# Nanobody design against a Microterricola ASCH domain-containing protein

Target, an ASCH domain-containing protein from Microterricola: MSFPTVDGLRTMELGHPGSSRTFLNDCVLNGTKRATAGLLSEYVDEGEPWEHVGERMVLVDDDTQPLGTIEITRVEETTFAEVTWEFAAAEGEGYADLAEWRSTHVEFWARSGDTVTDDTPVLCIYFDLISRGGVLHPAG

Starting nanobody, numbered sequentially along the chain: QVQLQESGGGLVQPGGSLRLSCAASGTIVSEVLMGWYRQAPGKERELVASINFKGRTVYAESVEGRFTISRDNVKNTLYLQMNSLKPEDTAMYYCRDWDDDSWGQGTQVTVSS

A model of the two together, with the target as the first chain:
């Protein structure tokens, strides 16, 4: 498996492909989504280094088309149980509380075949959108 | 085939209110991710509000606390209640269904004194 890049930068692929990814990308582009979570096991399985503070990455759609450039502002290793409300709110996905964040992420990761427990290591990644760019589809 | 028809736009004074409607056919508004975008002249189209099949909502920071997205499953209609309107809310407003990547034609909202 290769490490996809655009313009020499790693790509960020949010969510599952399809309408979910399109929605999450639009939340980043409208300024509400400033964080995302990954399982540490996914980094190990893919042989991929963690994001680091100051790293610029390209937000992409399902066709690896660039939508914008983000810059990583915080990277925190924690456990699933210890994910904070600050982080859950920064994800910008409208969670009412941590219980909703937890149940949504159990379901999200289960679709990929991943079972999470309280002790599961999670990487919490914060970022800012620093520029927009890419292919825009006309309204249908 | 999904068809989306917006209505409810118009001219309103600052501080006023409008309710936009999006009548849908070919899709069920309670079963898909639906939302509202807006585009002001010379600006990029911006996601304003969304509601997913579980009823979870997301709002752009610029409208949070002032706008409310909702739906009427009997009428198969999506709404955007817009309160405390400001001149910067002036835009063409579009309804979207992400599952079918469908858009309406838009309804104009103009906020001026």
């Amino acid at each position: 498996m290769s490490f996809p890049t655009v313009d020499g930068l790693r790509t960020m692929e949010l969510g599952h492909p399809g309408s979910s990814r399109t929605f999450l990308n639009d939340c980043v582009l409208n300024g509400t989504k400033r964080a995302t979570a990954g399982l540490l096991s996914e980094y190990v399985d893919e042989g991929e280094p963690w994001e680091h503070v100051g790293e610029r990455m390209v937000l992409v759609d399902d066709d690896t088309q660039p939508l914008g450039t983000i810059e990583i502002t915080r990277v925190e290793e924690t456990t699933f149980a210890e994910v904070t409300w600050e982080f859950a709110a920064a994800e910008g996905e409208g969670y009412a509380d941590l219980a909703e964040w937890r149940s949504t992420h159990v379901e999200f990761w289960a679709r990929s075949g991943d079972t999470v427990t309280d002790d599961t290591p999670v990487l919490c990644i914060y970022f800012d959108l620093i520029s927009r760019g890419g292919v825009l589809h006309p309204a249908g | 085939q999904v068809q989306l028809q917006e209505s409810g736009g118009g001219l309103v004074q600052p501080g006023g209110s409008l309710r936009l409607s999006c009548a849908a056919s070919g899709t069920i508004v309670s079963e898909v991710l639906m939302g509202w975008y807006r585009q002001a002249p010379g600006k990029e189209r911006e996601l304003v509000a969304s509601i997913n099949f579980k009823g979870r909502t997301v709002y752009a920071e610029s409208v949070e606390g002032r706008f409310t997205i909702s739906r009427d499953n009997v009428k198969n209609t999506l709404y955007l209640q817009m309160n405390s309107l400001k001149p910067e809310d002036t835009a063409m407003y579009y309804c979207r269904d992400w599952d079918d990547d469908s858009w309406g034609q838009g309804t104009q909202v103009t906020v001026s004194s």

Binding was never measured; all structures and outcomes here are computed predictions.

## 1. Positions 50 and 59

Applied to the starting nanobody, glutamate in place of Ser50 and lysine in place of Tyr59 were predicted to strongly disfavor binding. In CDR2, Ser50 had rested against target Phe23, while Tyr59 only grazed target Thr32. The variant could not be placed reliably on the target. Burying a charge beside an aromatic ring was a plausible cause, though the mutations were not separated.

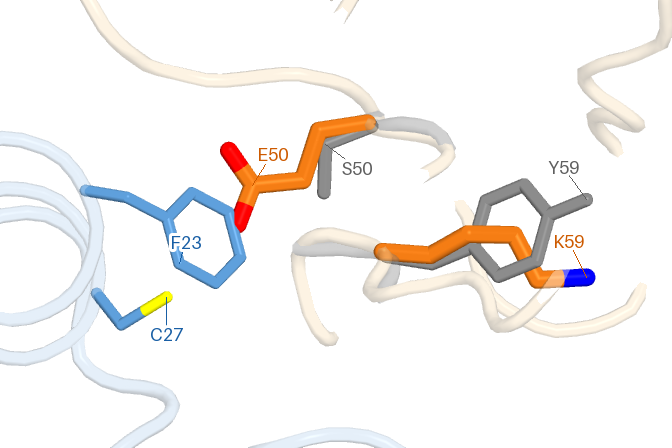
Glutamate in place of Ser50 and lysine in place of Tyr59, overlaid on the earlier pose near target Phe23 and Cys27, with old side chains gray, new ones orange and target residues blue. Here and below, any dashes link polar atoms that lie close in one sampled model; a bond that most other predictions lack is treated as absent in the text.

## 2. Positions 59 and 98

Checked in silico, threonine in place of both Tyr59 and Trp98 looked like a major downgrade. Trp98, in CDR3, had covered Thr22 and Phe23 on a target helix, and no dependable binding pose emerged after the change. Threonine may have been too polar for that patch, although position 59 could have contributed.

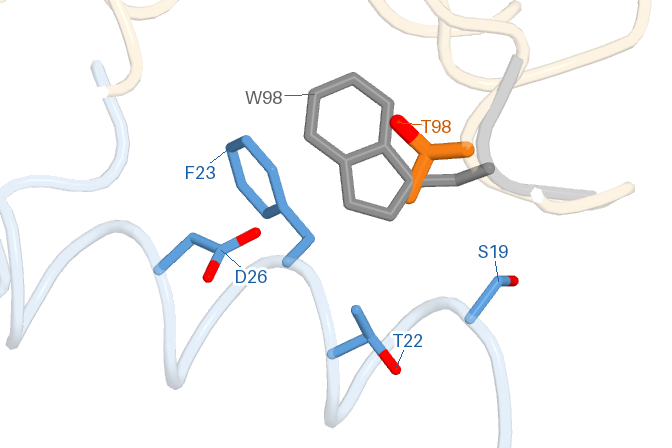
Threonine in place of Trp98, overlaid on the earlier pose beside target Ser19, Thr22, Phe23 and Asp26.

## 3. Position 56

Predicted binding with lysine in place of Arg56 worsened sharply. This CDR2 arginine had engaged a target loop, hydrogen bonding to the Glu93 backbone and lying against Gly94 and Tyr95, while forming a salt bridge with target Glu100. Lysine kept the charge but left the pose uncertain, suggesting that arginine's flat guanidinium group, with its several hydrogen bond donors, mattered too.

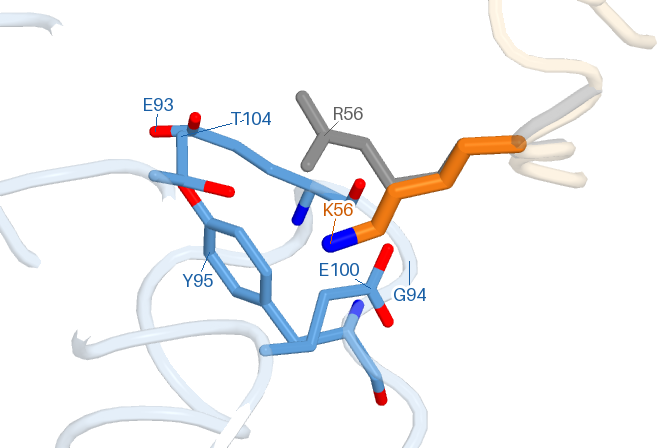
Lysine in place of Arg56, overlaid on the earlier pose near target Glu93, Gly94, Tyr95 and Glu100.

## 4. Position 96

Applied to the working design, still the starting sequence, threonine in place of Arg96 heavily disfavored computed binding. Arg96, in CDR3, had formed a salt bridge with target Asp26, and the variant found no convincing pose. A short, neutral side chain probably left that acidic part of the target less well compensated.

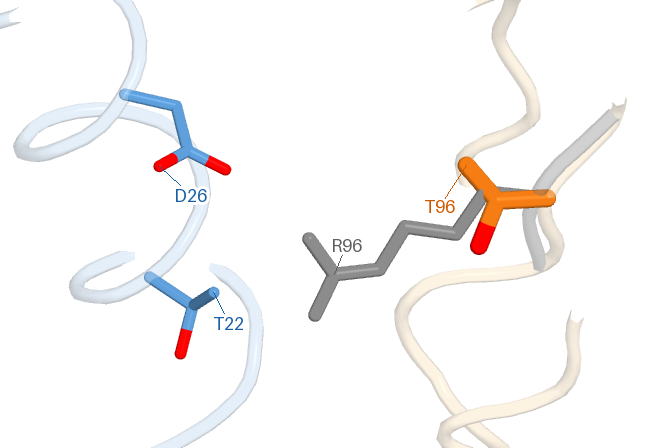
Threonine in place of Arg96, overlaid on the earlier pose beside target Thr22 and Asp26.

## 5. Positions 33 and 50

In silico, isoleucine in place of Leu33 and aspartate in place of Ser50 looked like a large step down. Leu33, in CDR1, and Ser50 had both touched target Phe23; afterward the binder's placement was unreliable. An acid at position 50 was again suspect, but isoleucine's branching near the backbone might also have spoiled the fit.

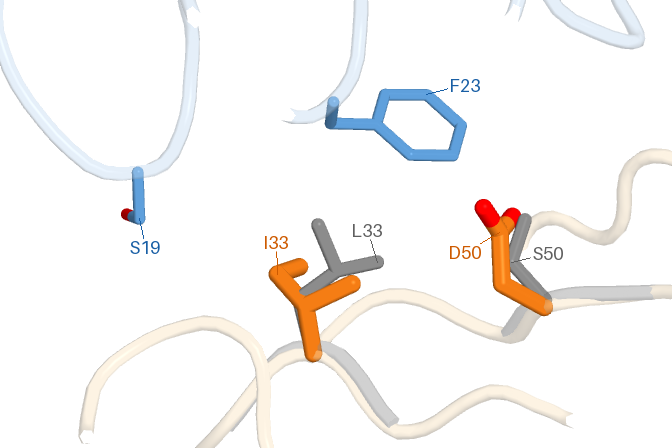
Isoleucine in place of Leu33 and aspartate in place of Ser50, overlaid on the earlier pose near target Ser19 and Phe23.

## 6. Position 56

Modelled binding with serine in place of Arg56 fell steeply, and no trustworthy complex resulted. Serine is short and uncharged, so it presumably could neither pair with target Glu100 nor span the target loop from Glu93 to Tyr95 as arginine had.

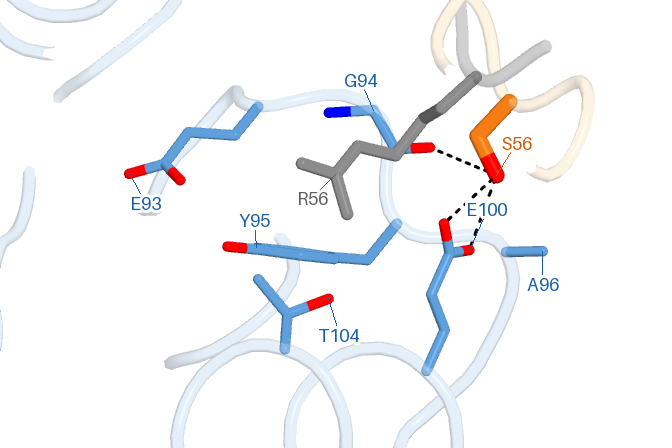
Serine in place of Arg56, with target Glu93, Gly94, Tyr95 and Glu100.

## 7. Positions 59 and 98

Applied to the working design, serine in place of Tyr59 and valine in place of Trp98 were predicted to be roughly binding-neutral. Ser59 brushed target Thr32, as tyrosine had. Val98 gave up the packing against target Thr22 and Phe23 and only just reached target Ser19.

Valine resembles the threonine of variant 2 in size, so nonpolar character may have counted for more than bulk at position 98, although those variants also differed at position 59. Neither mutation was kept.

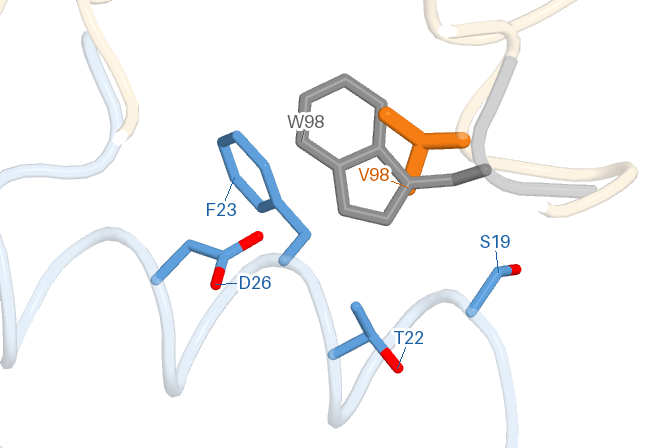
Valine in place of Trp98, with target Ser19, Thr22, Phe23 and Asp26.

## 8. Positions 59 and 98

Checked computationally, leucine in place of Tyr59 and phenylalanine in place of Trp98 looked like a major upgrade. Phe98 stayed against target Phe23 but no longer packed with target Thr22, and Leu59 remained in marginal contact with target Thr32. Nearby, binder Glu61 gained a contact with target Gly31.

The smaller, wholly nonpolar ring may have fitted the helix better, or Leu59 may have helped its neighbors settle; neither could be credited alone. Both entered the working design.

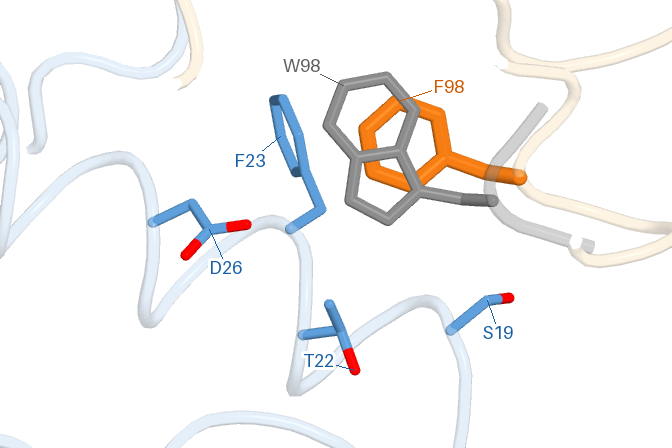
Phenylalanine in place of Trp98, with target Ser19, Thr22, Phe23 and Asp26.

## 9. Position 98

Predicted binding with glutamate in place of Phe98 worsened greatly. Phenylalanine had packed against the ring of target Phe23, whereas the variant had no well-defined pose. A carboxylate is costly to strip of water, which probably made it a poor partner for this hydrophobic surface.

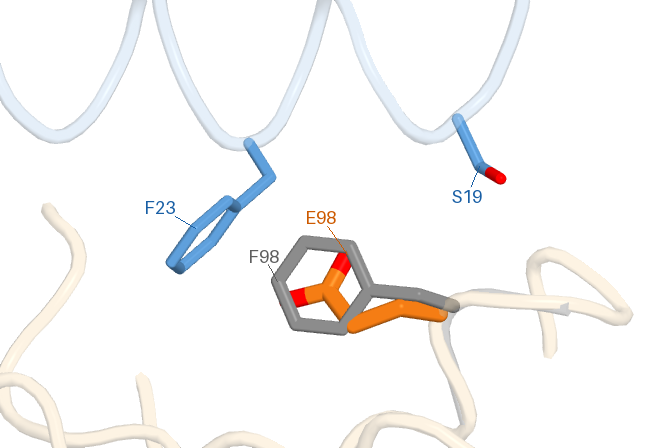
Glutamate in place of Phe98, overlaid on the earlier pose beside target Ser19 and Phe23.

## 10. Positions 56 and 58

Introduced into the working design, lysine in place of Arg56 and alanine in place of Val58 strongly disfavored modelled binding. Arg56 had contacted target Gly94, Tyr95 and Glu100 and hydrogen bonded to target Thr104. Val58, also in CDR2, had nestled against target Phe23, Thr32 and Glu93. The variant's position on the target was uncertain. Lysine alone had been very damaging in variant 3, so the cost of trimming the valine remained unknown.

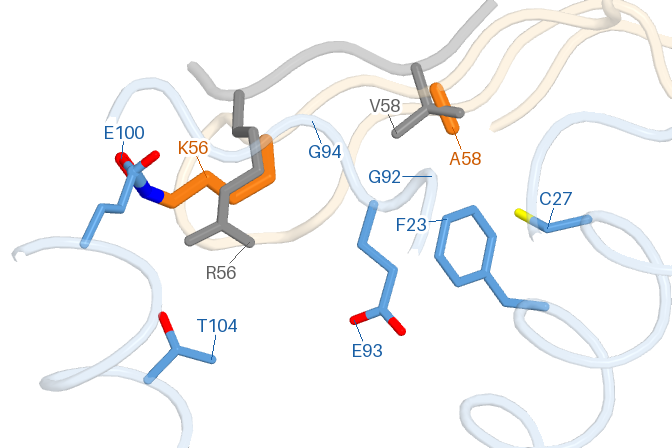
Lysine in place of Arg56 and alanine in place of Val58, with target Phe23, Glu93, Glu100 and Thr104.

## 11. Position 53

Checked in silico, histidine in place of Phe53 looked like an upgrade. Neither side chain at this CDR2 position made a persistent contact with the target, so the contacts did not explain the gain. His53 was carried forward.

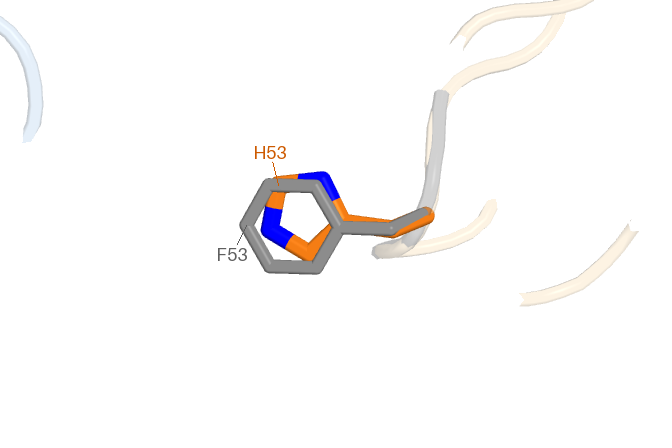
Histidine in place of Phe53, with no target residue near enough to be drawn.

## 12. Positions 33 and 98

Computed binding with tyrosine in place of both Leu33 and Phe98 became far weaker. Both positions still touched target Phe23. Tyr33 added target Ser19 and Ser20, while Tyr98 added target Ser19 and Thr22 and a hydrogen bond to target Asp26. Binder Val58 also picked up target Cys27.

However, framework Leu47 lost its packing with target Phe23 and exchanged its backbone hydrogen bond to target Asn30 for simple packing. The larger side chains may have pushed the binder out of its seat, at a cost the added contacts did not repay.

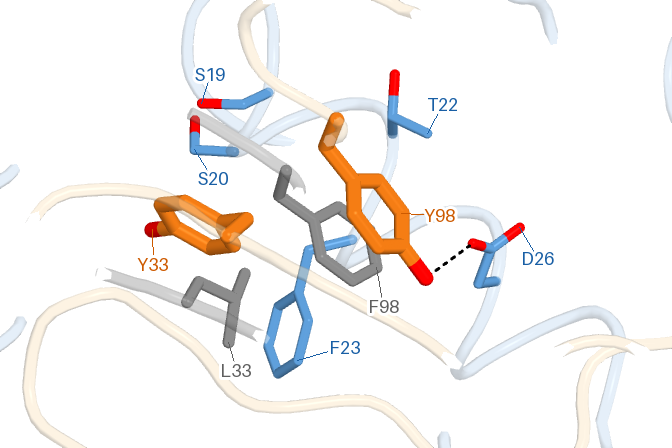
Tyrosine in place of both Leu33 and Phe98, with target Ser19, Ser20, Thr22, Phe23 and Asp26.

## 13. Position 56

Applied to the current working design, serine in place of Arg56 was predicted to disfavor binding. Ser56 merely skimmed target Gly94 and Ala96, losing the salt bridge to target Glu100 and the hydrogen bonds to target Glu93 and Thr104.

Elsewhere, binder Lys54 met target Glu100, binder Val58 met target Thr32, and binder Phe98 made a backbone hydrogen bond to target Ser19. Unlike in variant 6, a pose survived, perhaps because the mutations adopted since then cushioned the loss.

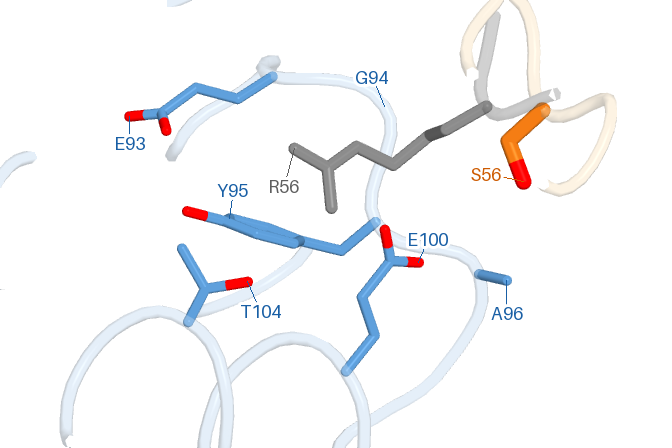
Serine in place of Arg56, with target Glu93, Gly94, Ala96, Glu100 and Thr104.

## 14. Positions 33 and 96

In silico, lysine in place of Leu33 and isoleucine in place of Arg96 looked like a severe downgrade. Leu33 had leaned on target Phe23, while Arg96 by now only grazed target Thr22 and Asp26. No reliable pose was found. Placing a charge against the ring, removing one near the acid, or both could have been responsible.

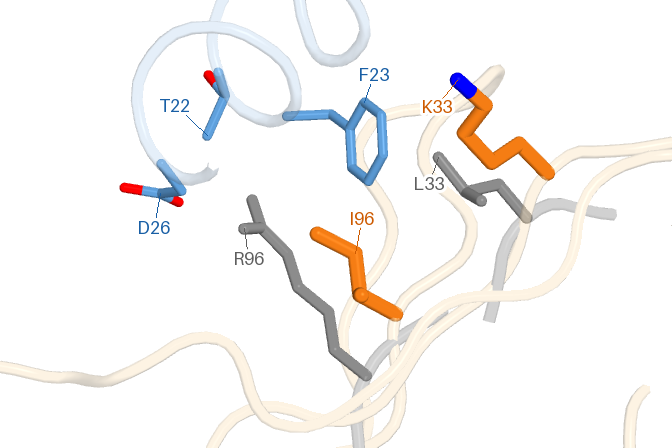
Lysine in place of Leu33 and isoleucine in place of Arg96, with target Thr22, Phe23 and Asp26.

## 15. Positions 57 and 100

Predicted binding with valine in place of Thr57 and glycine in place of the binder's Asp100 improved. Position 57, in CDR2, lightly touched target Gly94 before and after, and position 100, in CDR3, had no lasting target contact in either form. The contacts therefore offered no explanation, nor any way to divide the credit. Both mutations joined the working design.

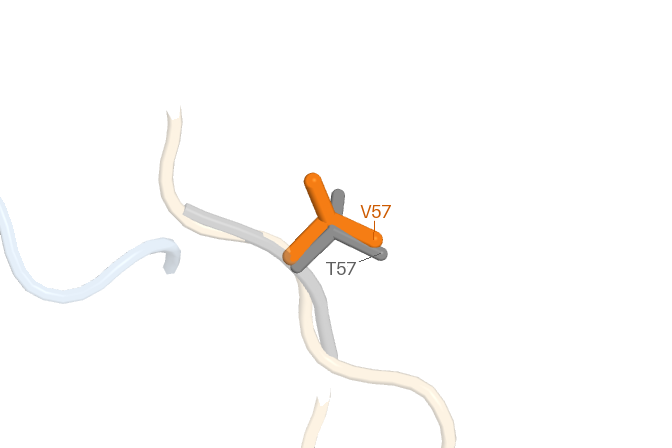
Valine in place of Thr57, with no target residue near enough to be drawn.

## 16. Positions 50 and 57

Applied to the working design, tryptophan in place of Ser50 and asparagine in place of Val57 disfavored computed binding. Trp50 kept the contact with target Phe23 and reached target Glu93, while Asn57 lost the faint contact with target Gly94. Binder Arg56 gained packing with target Glu100, and binder Phe98 a backbone hydrogen bond to target Ser19.

Binder Val58, however, came off target Phe23. The bulky indole may have crowded it away, though an effect of Asn57 could not be excluded. Neither mutation was kept.

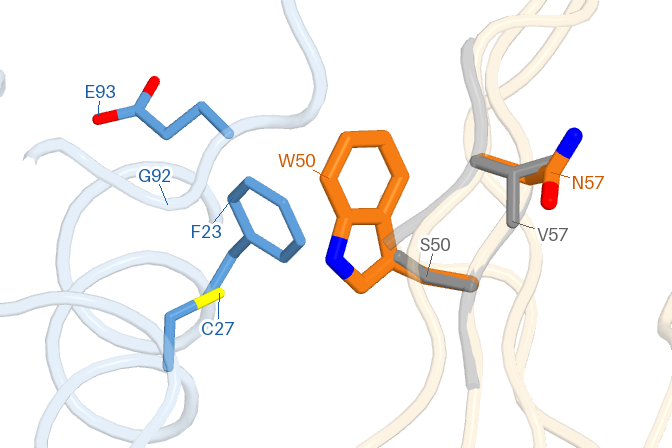
Tryptophan in place of Ser50 and asparagine in place of Val57, with target Phe23, Cys27, Gly92 and Glu93.

## The best design and what the predictions favored

Variant 15 was the best overall, carrying His53, Val57, Leu59, Phe98 and Gly100. Its predicted binding was far better than that of the starting nanobody, and its interface was modelled with confidence.

Final sequence: QVQLQESGGGLVQPGGSLRLSCAASGTIVSEVLMGWYRQAPGKERELVASINHKGRVVLAESVEGRFTISRDNVKNTLYLQMNSLKPEDTAMYYCRDFDGDSWGQGTQVTVSS

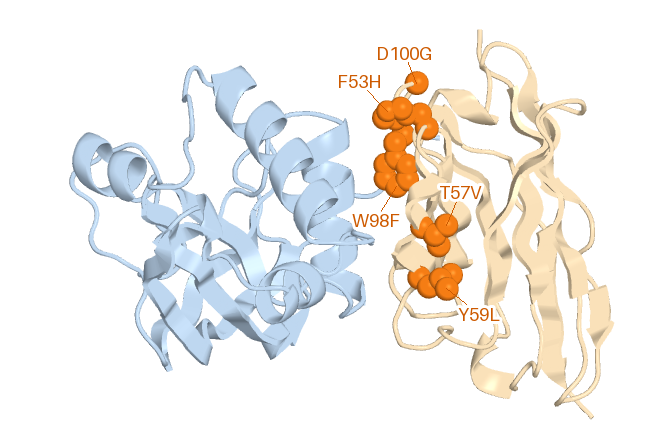
The whole final complex, with the target pale blue, the binder pale orange and side chains that differ from the start as orange spheres.

The predictions favored a snug, uncharged pocket around target Phe23, built from binder Leu33, Leu47, Ser50, Val58 and Phe98. Position 98 fared best with nonpolar side chains, especially phenylalanine when paired with Leu59. Small, neutral serine appeared to suit position 50, although its replacements were only tested alongside other mutations.

Around that pocket, they favored arginines facing the target's acids. Binder Arg56 linked the target's Glu93 to Tyr95 loop with its Glu100 and Thr104, and neither lysine nor serine could stand in. Binder Arg96 was worth retaining near target Asp26, even though that contact later became marginal.

The framework supplied further contacts: Tyr37 hydrogen bonded to target Asp26, Leu47 and Ala60 met target Asn30, Glu44 and Arg45 met target Arg132, and Trp103 lay against target Pro138. These positions were never varied, so their preferences remained untested.

The predictions argued against charges beside target Phe23, against enlarging the pocket's side chains merely to add contacts, and against giving up either arginine. They favored preserving that core while making modest changes at its edge and at loop positions with little direct contact.